A glycine, the one residue without a side chain, sits in a helix at the binding site of the RCK N-terminal domain-containing protein from Halobellus, with leucines nearby and polar residues around them. A 70-residue minibinder is modelled against this surface. All structures and binding effects described here are predicted by computation, and none is measured in a laboratory.

Target: MTDTHILVLGGGQIGRRLAEDLTDHPATGDVGFVDGSETAVESAGSNGVTATHAPVTDTDSTAVETARNADVVVLTGDNDGMNLLLAQRVRLRDADIDLVVLVNDPRNREAFDELDVDTVCVAETTAAALDVRISALTTPEENADPIEDSPTRGAVSESSDRSTDRMVR

Starting binder: HLLRALELQLRVADPDDRKRVRAAVLAFLMYYFGYFYDEARPAVDEFFAQNSVRRLRENPEALLEFVRRQ

In silico complex, binder last:
């Protein structure tokens, strides 16, 4: 049994929410959060997260120094270039740490392919979630319905062909 | 100075670690110059085809001049 120590870097309210949710996992050890938003840090701290208010940038040492004690580091910032800079600095200090990085713009996705990191593409994930919600609103179950394209709609009550028609209305 | 951060990355890299230095230059252009990866990559790849990390550690001005031209 090992407790996993996770550090969330940046992301404001997104990073706060992730850090708080992670404290609910049974195998998770301490959850840390470093963010430039005082409000996000205070809220996370009130909910059991070890939160530090500091800039999450390449010119401030707090984020990278805090990462020294983590097993997993999650970069949730809204700028892909800064996420890439920080990922490189964390990896430079610890070859074995697990890094998970948000990619905010799909044009930047390939920049991370050569690093040893896991990525989550915000645009793809968000679009997929919205698509599911919109599709549920615009595609009633009629499309799972009957076999035959009826020449005229609906007048057939012969009932001999409700068979295995996956096209449903 | 803006370029000082990039010079530091070059100083701490292994002489044969082109991958890391290239990634640092790309990230620098993406953040500080506002480039998308696909905008920065061709010029960066061409530059590193002509310049090894070992040579750049010996002459960091070549890297700084490259960045300034972008």
């Amino acid at each position: 049994m090992t407790d996993t120590h996770i550090l969330v870097l940046g992301g404001g309210q997104i990073g706060r929410r992730l850090a708080e949710d992670l404290t609910d996992h049974p195998a998770t050890g301490d959850v840390g959060f470093v963010d430039g938003s005082e409000t996000a840090v205070e809220s996370a701290g009130s909910n059991g997260v070890t939160a530090t208010h500091a800039p999450v940038t390449d010119t401030d040492s707090t984020a990278v120094e805090t990462a020294r004690n983590a097993d997993v580091v999650v970069l949730t910032g809204d700028n892909d270039g800064m996420n890439l800079l920080l990922a490189q600095r964390v990896r430079l200090r610890d070859a074995d740490i697990d890094l998970v990085v948000l990619v905010n713009d799909p044009r930047n996705r390939e920049a991370f392919d050569e690093l040893d990191v896991d990525t989550v593409c915000v645009a793809e994930t968000t679009a997929a979630a919205l698509d599911v919600r919109i599709s549920a609103l615009t595609t009633p179950e009629e499309n799972a319905d009957p076999i035959e394209d009826s020449p005229t709609r609906g007048a057939v009550s012969e009932s001999s062909d409700r068979s295995t028609d996956r096209m449903v209305r | 100075h803006l370029l000082r951060a990039l010079e530091l990355q070059l100083r701490v890299a292994d002489p044969d670690d082109r991958k890391r230095v290239r990634a640092a230059v790309l990230a620098f252009l993406m953040y500080y110059f506002g480039y998308f990866y696909d905008e920065a990559r061709p010029a960066v790849d061409e530059f590193f085809a002509q310049n090894s990390v070992r040579r750049l550690r010996e002459n960091p001005e070549a890297l700084l001049e490259f960045v300034r031209r972008q």

That glycine is the target's G81, and the binder's second helix lies across it. Residues discussed with numbers below 40 belong to the binder, and the rest to the target. Each design is compared with the reference, the best design so far, which at first is the starting binder.

What does Y37→D do in the binder's third helix?

Prediction: It ranks far worse. Y37 rests against the target's N108, E110 and A111 and has a backbone hydrogen bond with N108, whereas the variant cannot be placed reliably. Losing the ring and bringing an acid near E110 may both hurt.

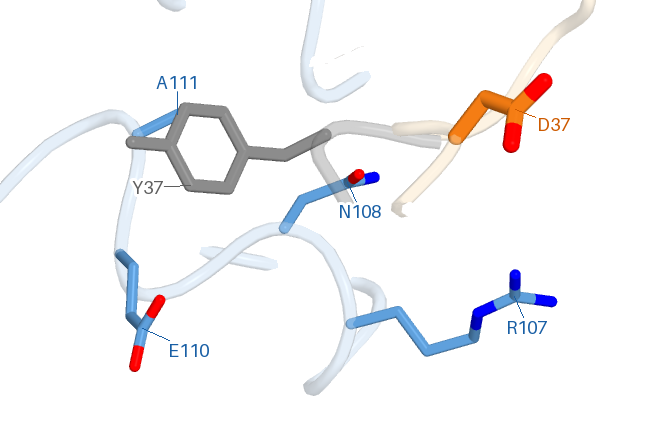
Y37→D overlaid on the reference pose near N108, E110 and A111, with the old side chain gray, the new one orange and target residues blue. In every panel, a dashed line is a polar contact in that particular model; the text goes by what most predictions agree on, which may be fewer bonds.

How does A27→N fare in the second helix?

Prediction: It is tolerated, ranking about the same. Asparagine keeps alanine's contacts with the target's L84 and L85 and adds a hydrogen bond to Q88, perhaps offsetting the cost of a polar group beside leucines. A27 stays.

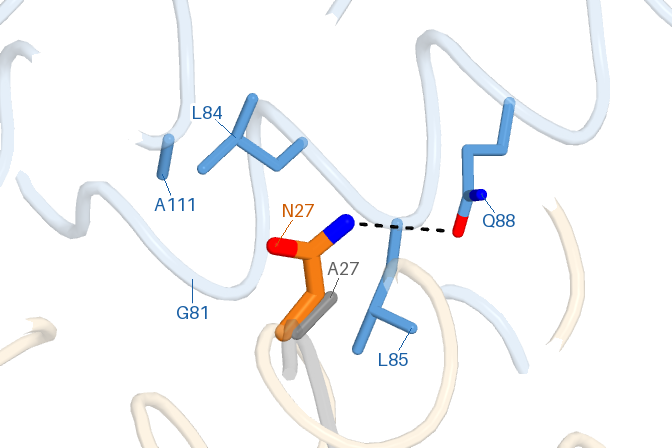
A27→N with target G81, L84, L85 and Q88.

What follows from Y37→W?

Prediction: The substitution is severely damaging. No dependable binding arrangement emerges. Tryptophan is still aromatic, so its larger double ring may simply not fit beside the target's N108, E110 and A111.

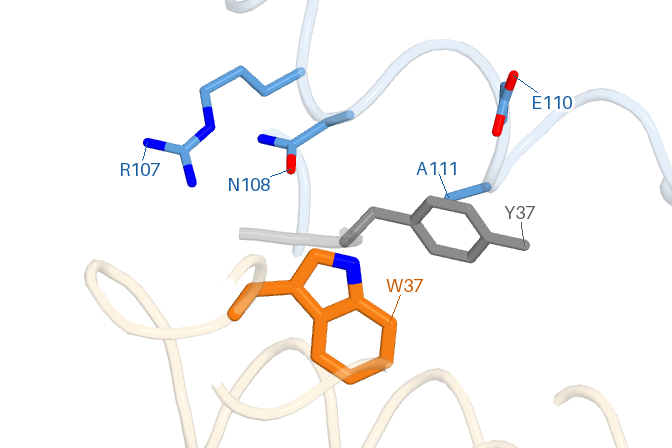
Y37→W overlaid on the reference pose near target N108, E110 and A111.

What about A13→I, in a loop, together with R20→Q in the second helix?

Prediction: The pair is advantageous and becomes the reference. I13 reaches the target's L92, where alanine made no lasting contact. Q20 keeps arginine's contact with L92 and hydrogen-bonds to Q88, while the binder's Q9 now engages L85, Q88 and R89. These gains seem to outweigh lost salt bridges to R107 and E114, though neither substitution can be credited alone.

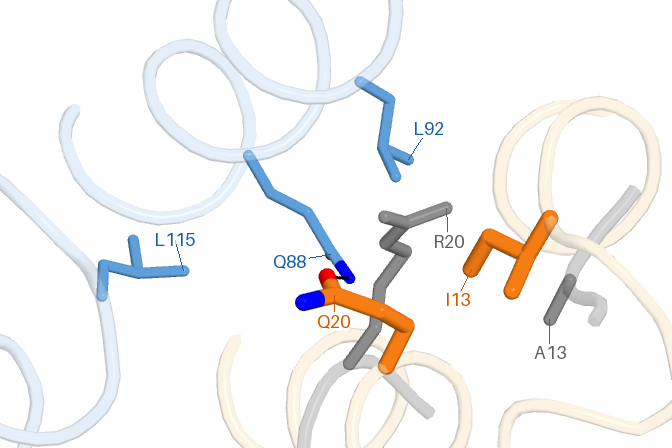
A13→I and R20→Q with target Q88, L92 and L115.

What does M30→E do in the second helix?

Prediction: The design ranks far worse. Methionine lies against the target's G81, N108 and A111, and with glutamate the binder's position becomes uncertain. A charge is probably costly to bury here, especially near D80.

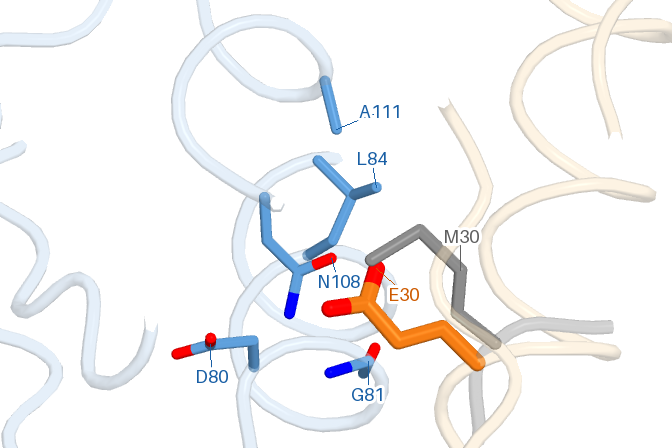
M30→E overlaid on the reference pose near target D80, G81, N108 and A111.

And Y32→G, further along that helix?

Prediction: This is damaging. Tyrosine both leans on the target's D58 and hydrogen-bonds to it, while glycine keeps no stable contact. The binder's Y31 also loses N79, and glycine may loosen the helix.

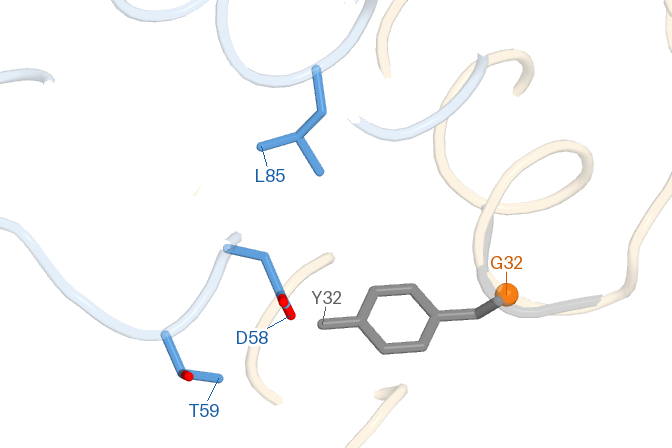
Y32→G with target D58, T59 and L85.

How does Y32→F fare with F36→W in the following loop?

Prediction: Together they rank worse. F32 lacks the hydroxyl that can bond to the target's D58 and only grazes that residue. W36 keeps phenylalanine's contact with R107 but loses D105. Either loss could be responsible.

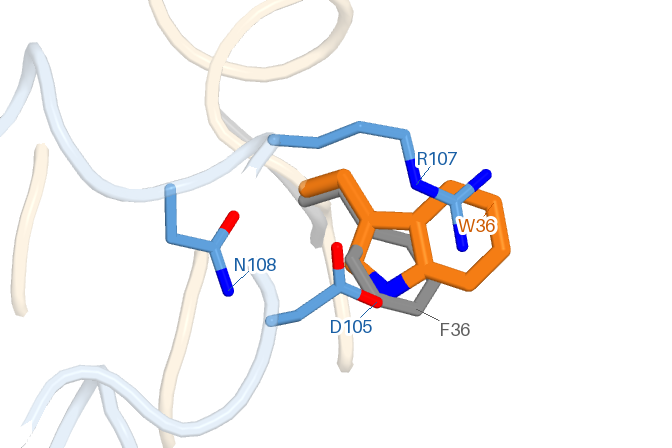
F36→W with target D105, R107 and N108.

What happens with A27→V?

Prediction: The design ranks worse. Valine meets the target's L84 and L85 as alanine does, but the binder's Q9 loses its hydrogen bond to R89, and Q20 slips off L92. Branching close to the backbone may nudge the helices out of position.

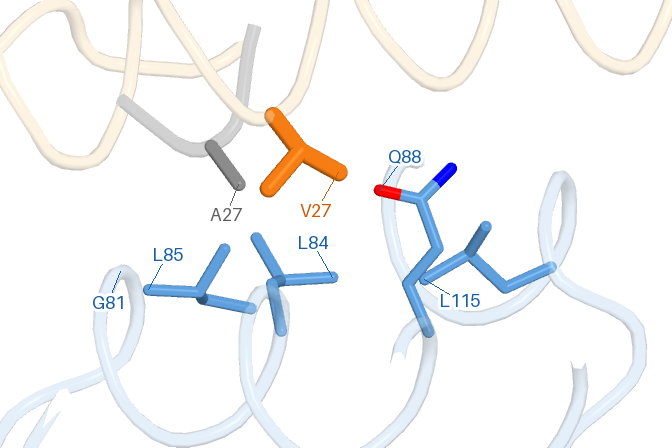
A27→V with target G81, L84, L85 and Q88.

What do K19→Y and Y31→M, both in the second helix, do?

Prediction: The combination is damaging. Y19 gives up lysine's contact with the target's E114. M31 keeps G81 and M82 and reaches D58, but leaves N79 and L85. A flat ring may cover this patch better, although the two effects are not separated.

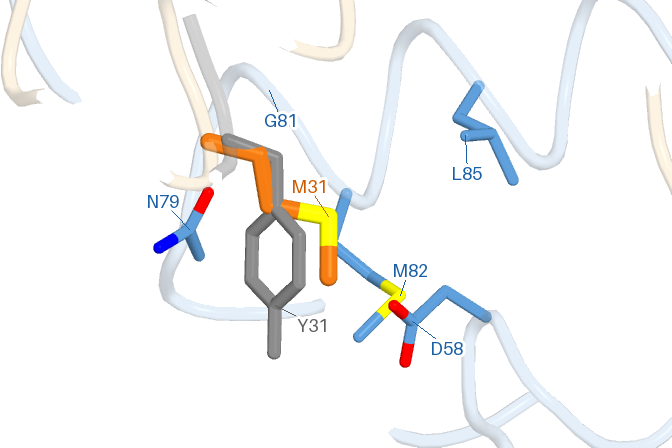
Y31→M with target D58, N79, G81, M82 and L85.

How about F28→W in the same helix?

Prediction: It ranks better and is carried forward as the reference. Both rings only brush the target's L85. Elsewhere, the binder's Q9 settles against R89 and Y31 loses L85. These contacts do not clearly explain the gain.

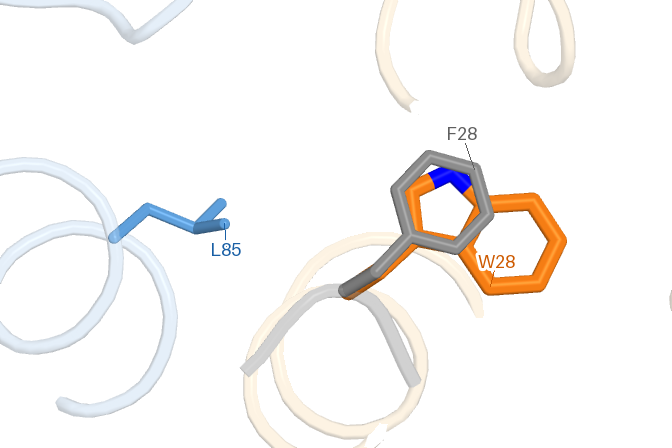
F28→W with target L85.

What comes of A24→S, one helical turn earlier?

Prediction: The change is damaging. Serine, like alanine, makes only faint contact with the target's L85 and Q88. However, the binder's Q20 loses its hydrogen bonds with Q88, and Q9 loses its bond to the L85 backbone. The added hydroxyl may disturb this network.

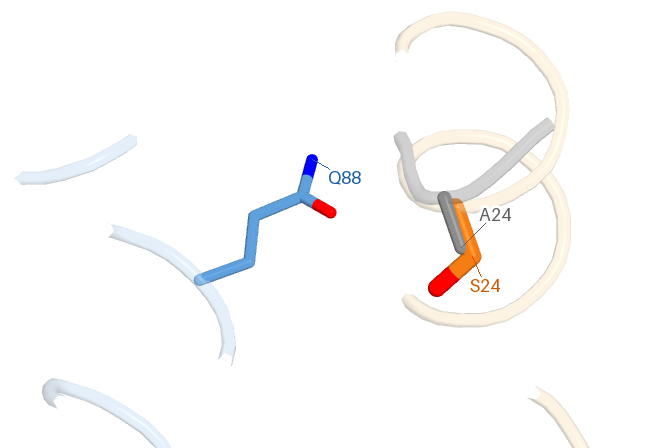
A24→S with target Q88.

What about Q9→R in the first helix, combined with M30→L?

Prediction: This design ranks far worse. R9 gains a salt bridge to the target's D58, but loses glutamine's hydrogen bonds to Q88 and R89 and brings a positive charge close to R89. L30 keeps only N108, leaving D80, G81, L84 and A111. Charge repulsion and the poorer reach of a branched side chain could both contribute.

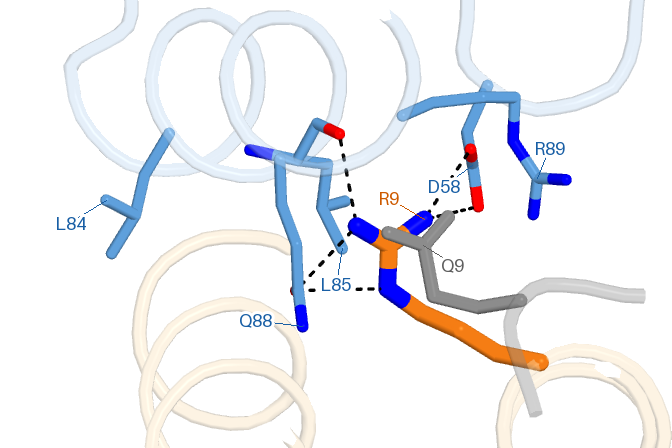
Q9→R with target D58, L85, Q88 and R89.

How does A27→G fare?

Prediction: It is advantageous, and the design becomes the reference. Alanine presses against the target's L84 and L85, whereas glycine merely skims them and G81. Together with the valine result, this suggests a tight spot where removing bulk lets the helices sit more comfortably.

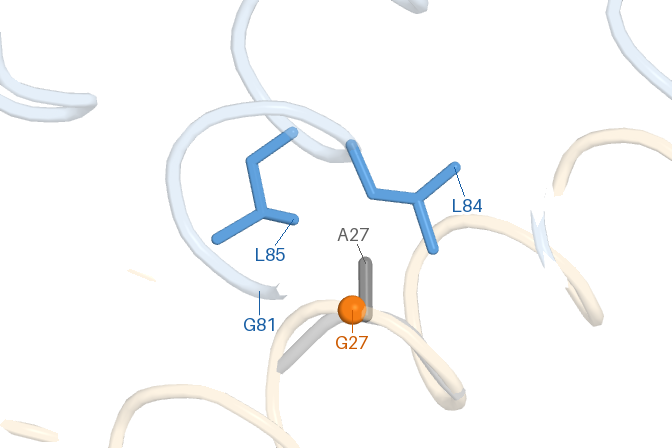
A27→G with target G81, L84 and L85.

What follows from A24→G with Y37→W?

Prediction: The pair is severely damaging. The reference has A24 near the target's L85 and Q88, and Y37 against E110 and A111, but the variant has no trustworthy placement. Y37→W does comparable harm alone in an earlier design, so little can be learned about G24.

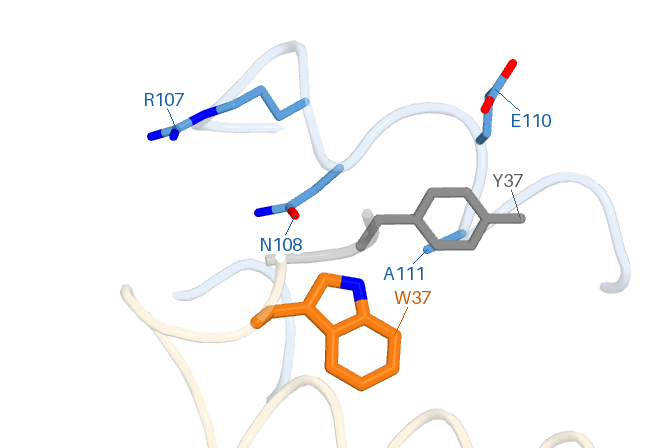
Y37→W overlaid on the reference pose near target N108, E110 and A111.

What does F36→I do?

Prediction: It is tolerated, with little change in rank. Isoleucine stays against the target's R107 and lets go of D105, suggesting that this loop position needs no aromatic ring. The reference keeps F36.

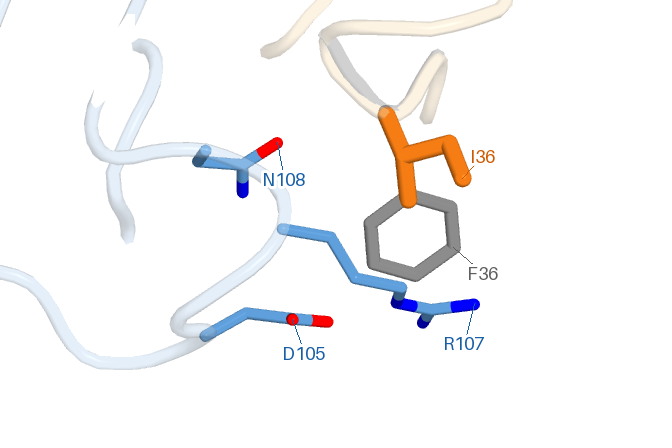
F36→I with target D105, R107 and N108.

And K19→N?

Prediction: The effect is about neutral, and K19 stays. Lysine by now hardly reaches the target's E114, and the same holds for asparagine, so the positive charge appears to add little.

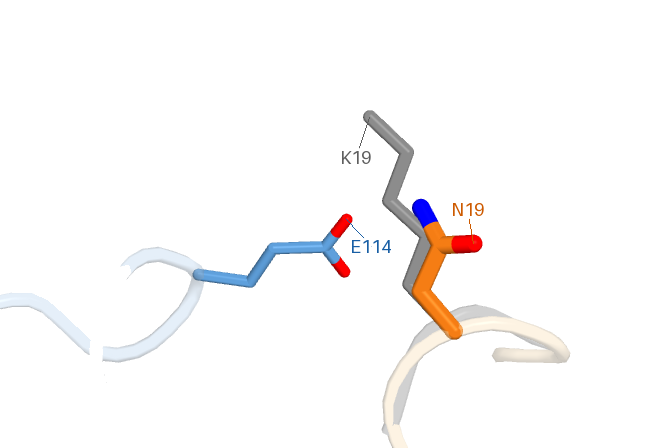
K19→N with target E114.

How does L8→T in the first helix fare with Y37→F?

Prediction: Both are tolerated together, leaving the rank about level and the reference unchanged. T8 loses leucine's contact with the target's T59 and only grazes R89. F37 preserves the contacts with E110 and A111 and the backbone hydrogen bond with N108, suggesting that the ring matters more than the hydroxyl.

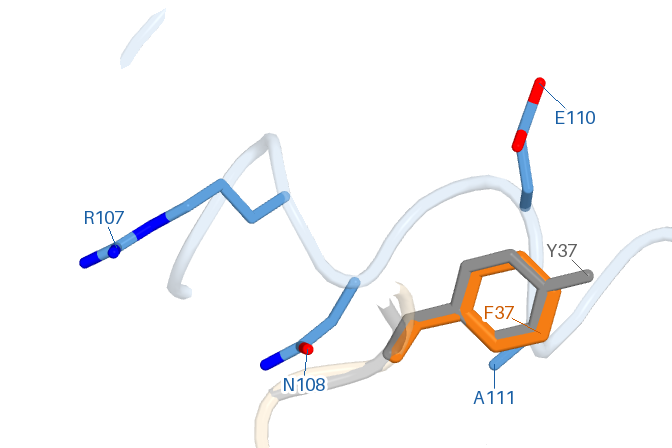
Y37→F with target N108, E110 and A111.

What happens with Q9→L and Y31→K?

Prediction: The design ranks far worse. L9 still lies against the target's L85 and R89 but loses all of glutamine's hydrogen bonds. K31 keeps G81 and M82 and trades N79 for L85, placing a charge on a largely nonpolar patch. Either change may account for the drop.

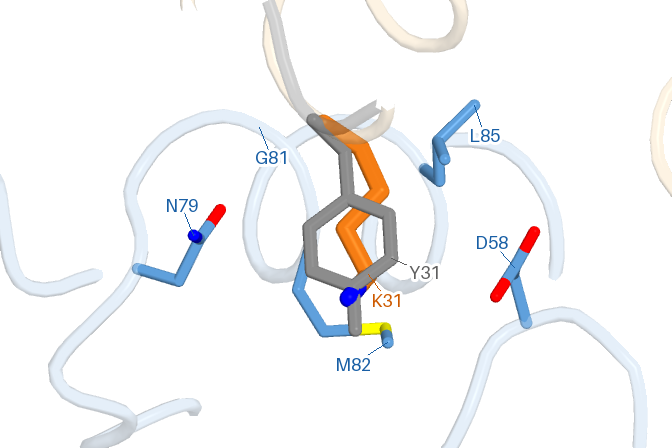
Y31→K with target N79, G81, M82 and L85.

What does L26→Q do in the second helix?

Prediction: It is severely damaging. Leucine nestles against the target's L84 and A111, while glutamine scarcely meets L84, and the binder's Q20 loses a hydrogen bond to Q88. A polar amide seems a poor match for these hydrophobic neighbours.

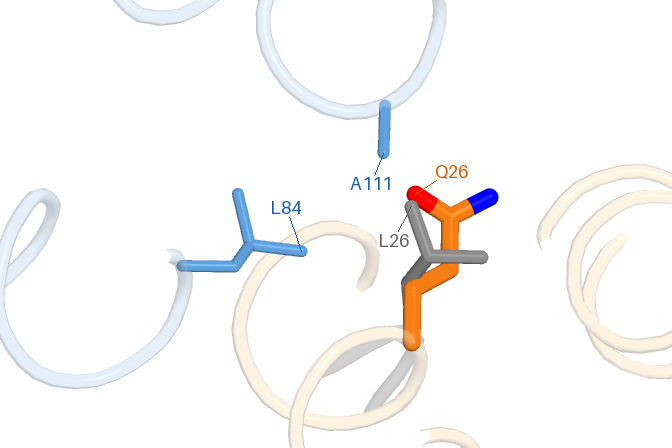
L26→Q with target L84 and A111.

The best design overall carries A13→I, R20→Q, A27→G and F28→W. It ranks far better than the starting binder, and its interface is predicted with confidence.

Final binder: HLLRALELQLRVIDPDDRKQVRAAVLGWLMYYFGYFYDEARPAVDEFFAQNSVRRLRENPEALLEFVRRQ

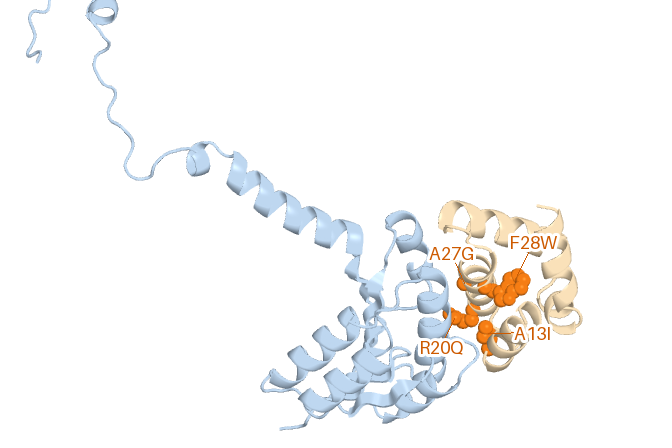
The final complex, with the target pale blue, the binder pale orange and side chains that differ from the start as orange spheres.

The predictions favor a nonpolar centre on this target: binder L26 against L84 and A111, M30 across G81, N108 and A111, and glycine at 27 facing the leucines. Aromatic rings flank it, with Y31 over N79, G81 and M82, Y32 hydrogen-bonded to D58, and a single ring at 37 against E110 and A111. Glutamines at 9 and 20 supply hydrogen bonds around Q88 and R89, though the evidence for them, as for I13 and Y31, comes from paired substitutions. Tryptophan is favored at 28 for unclear reasons, while 8, 19 and 36 allow some variation.

The predictions disfavor glutamine at 26, an acid at 30 or 37, tryptophan at 37, valine at 27, serine at 24 and loss of the tyrosine at 32. Close fit and well-placed neutral hydrogen bonds appear to matter more here than salt bridges.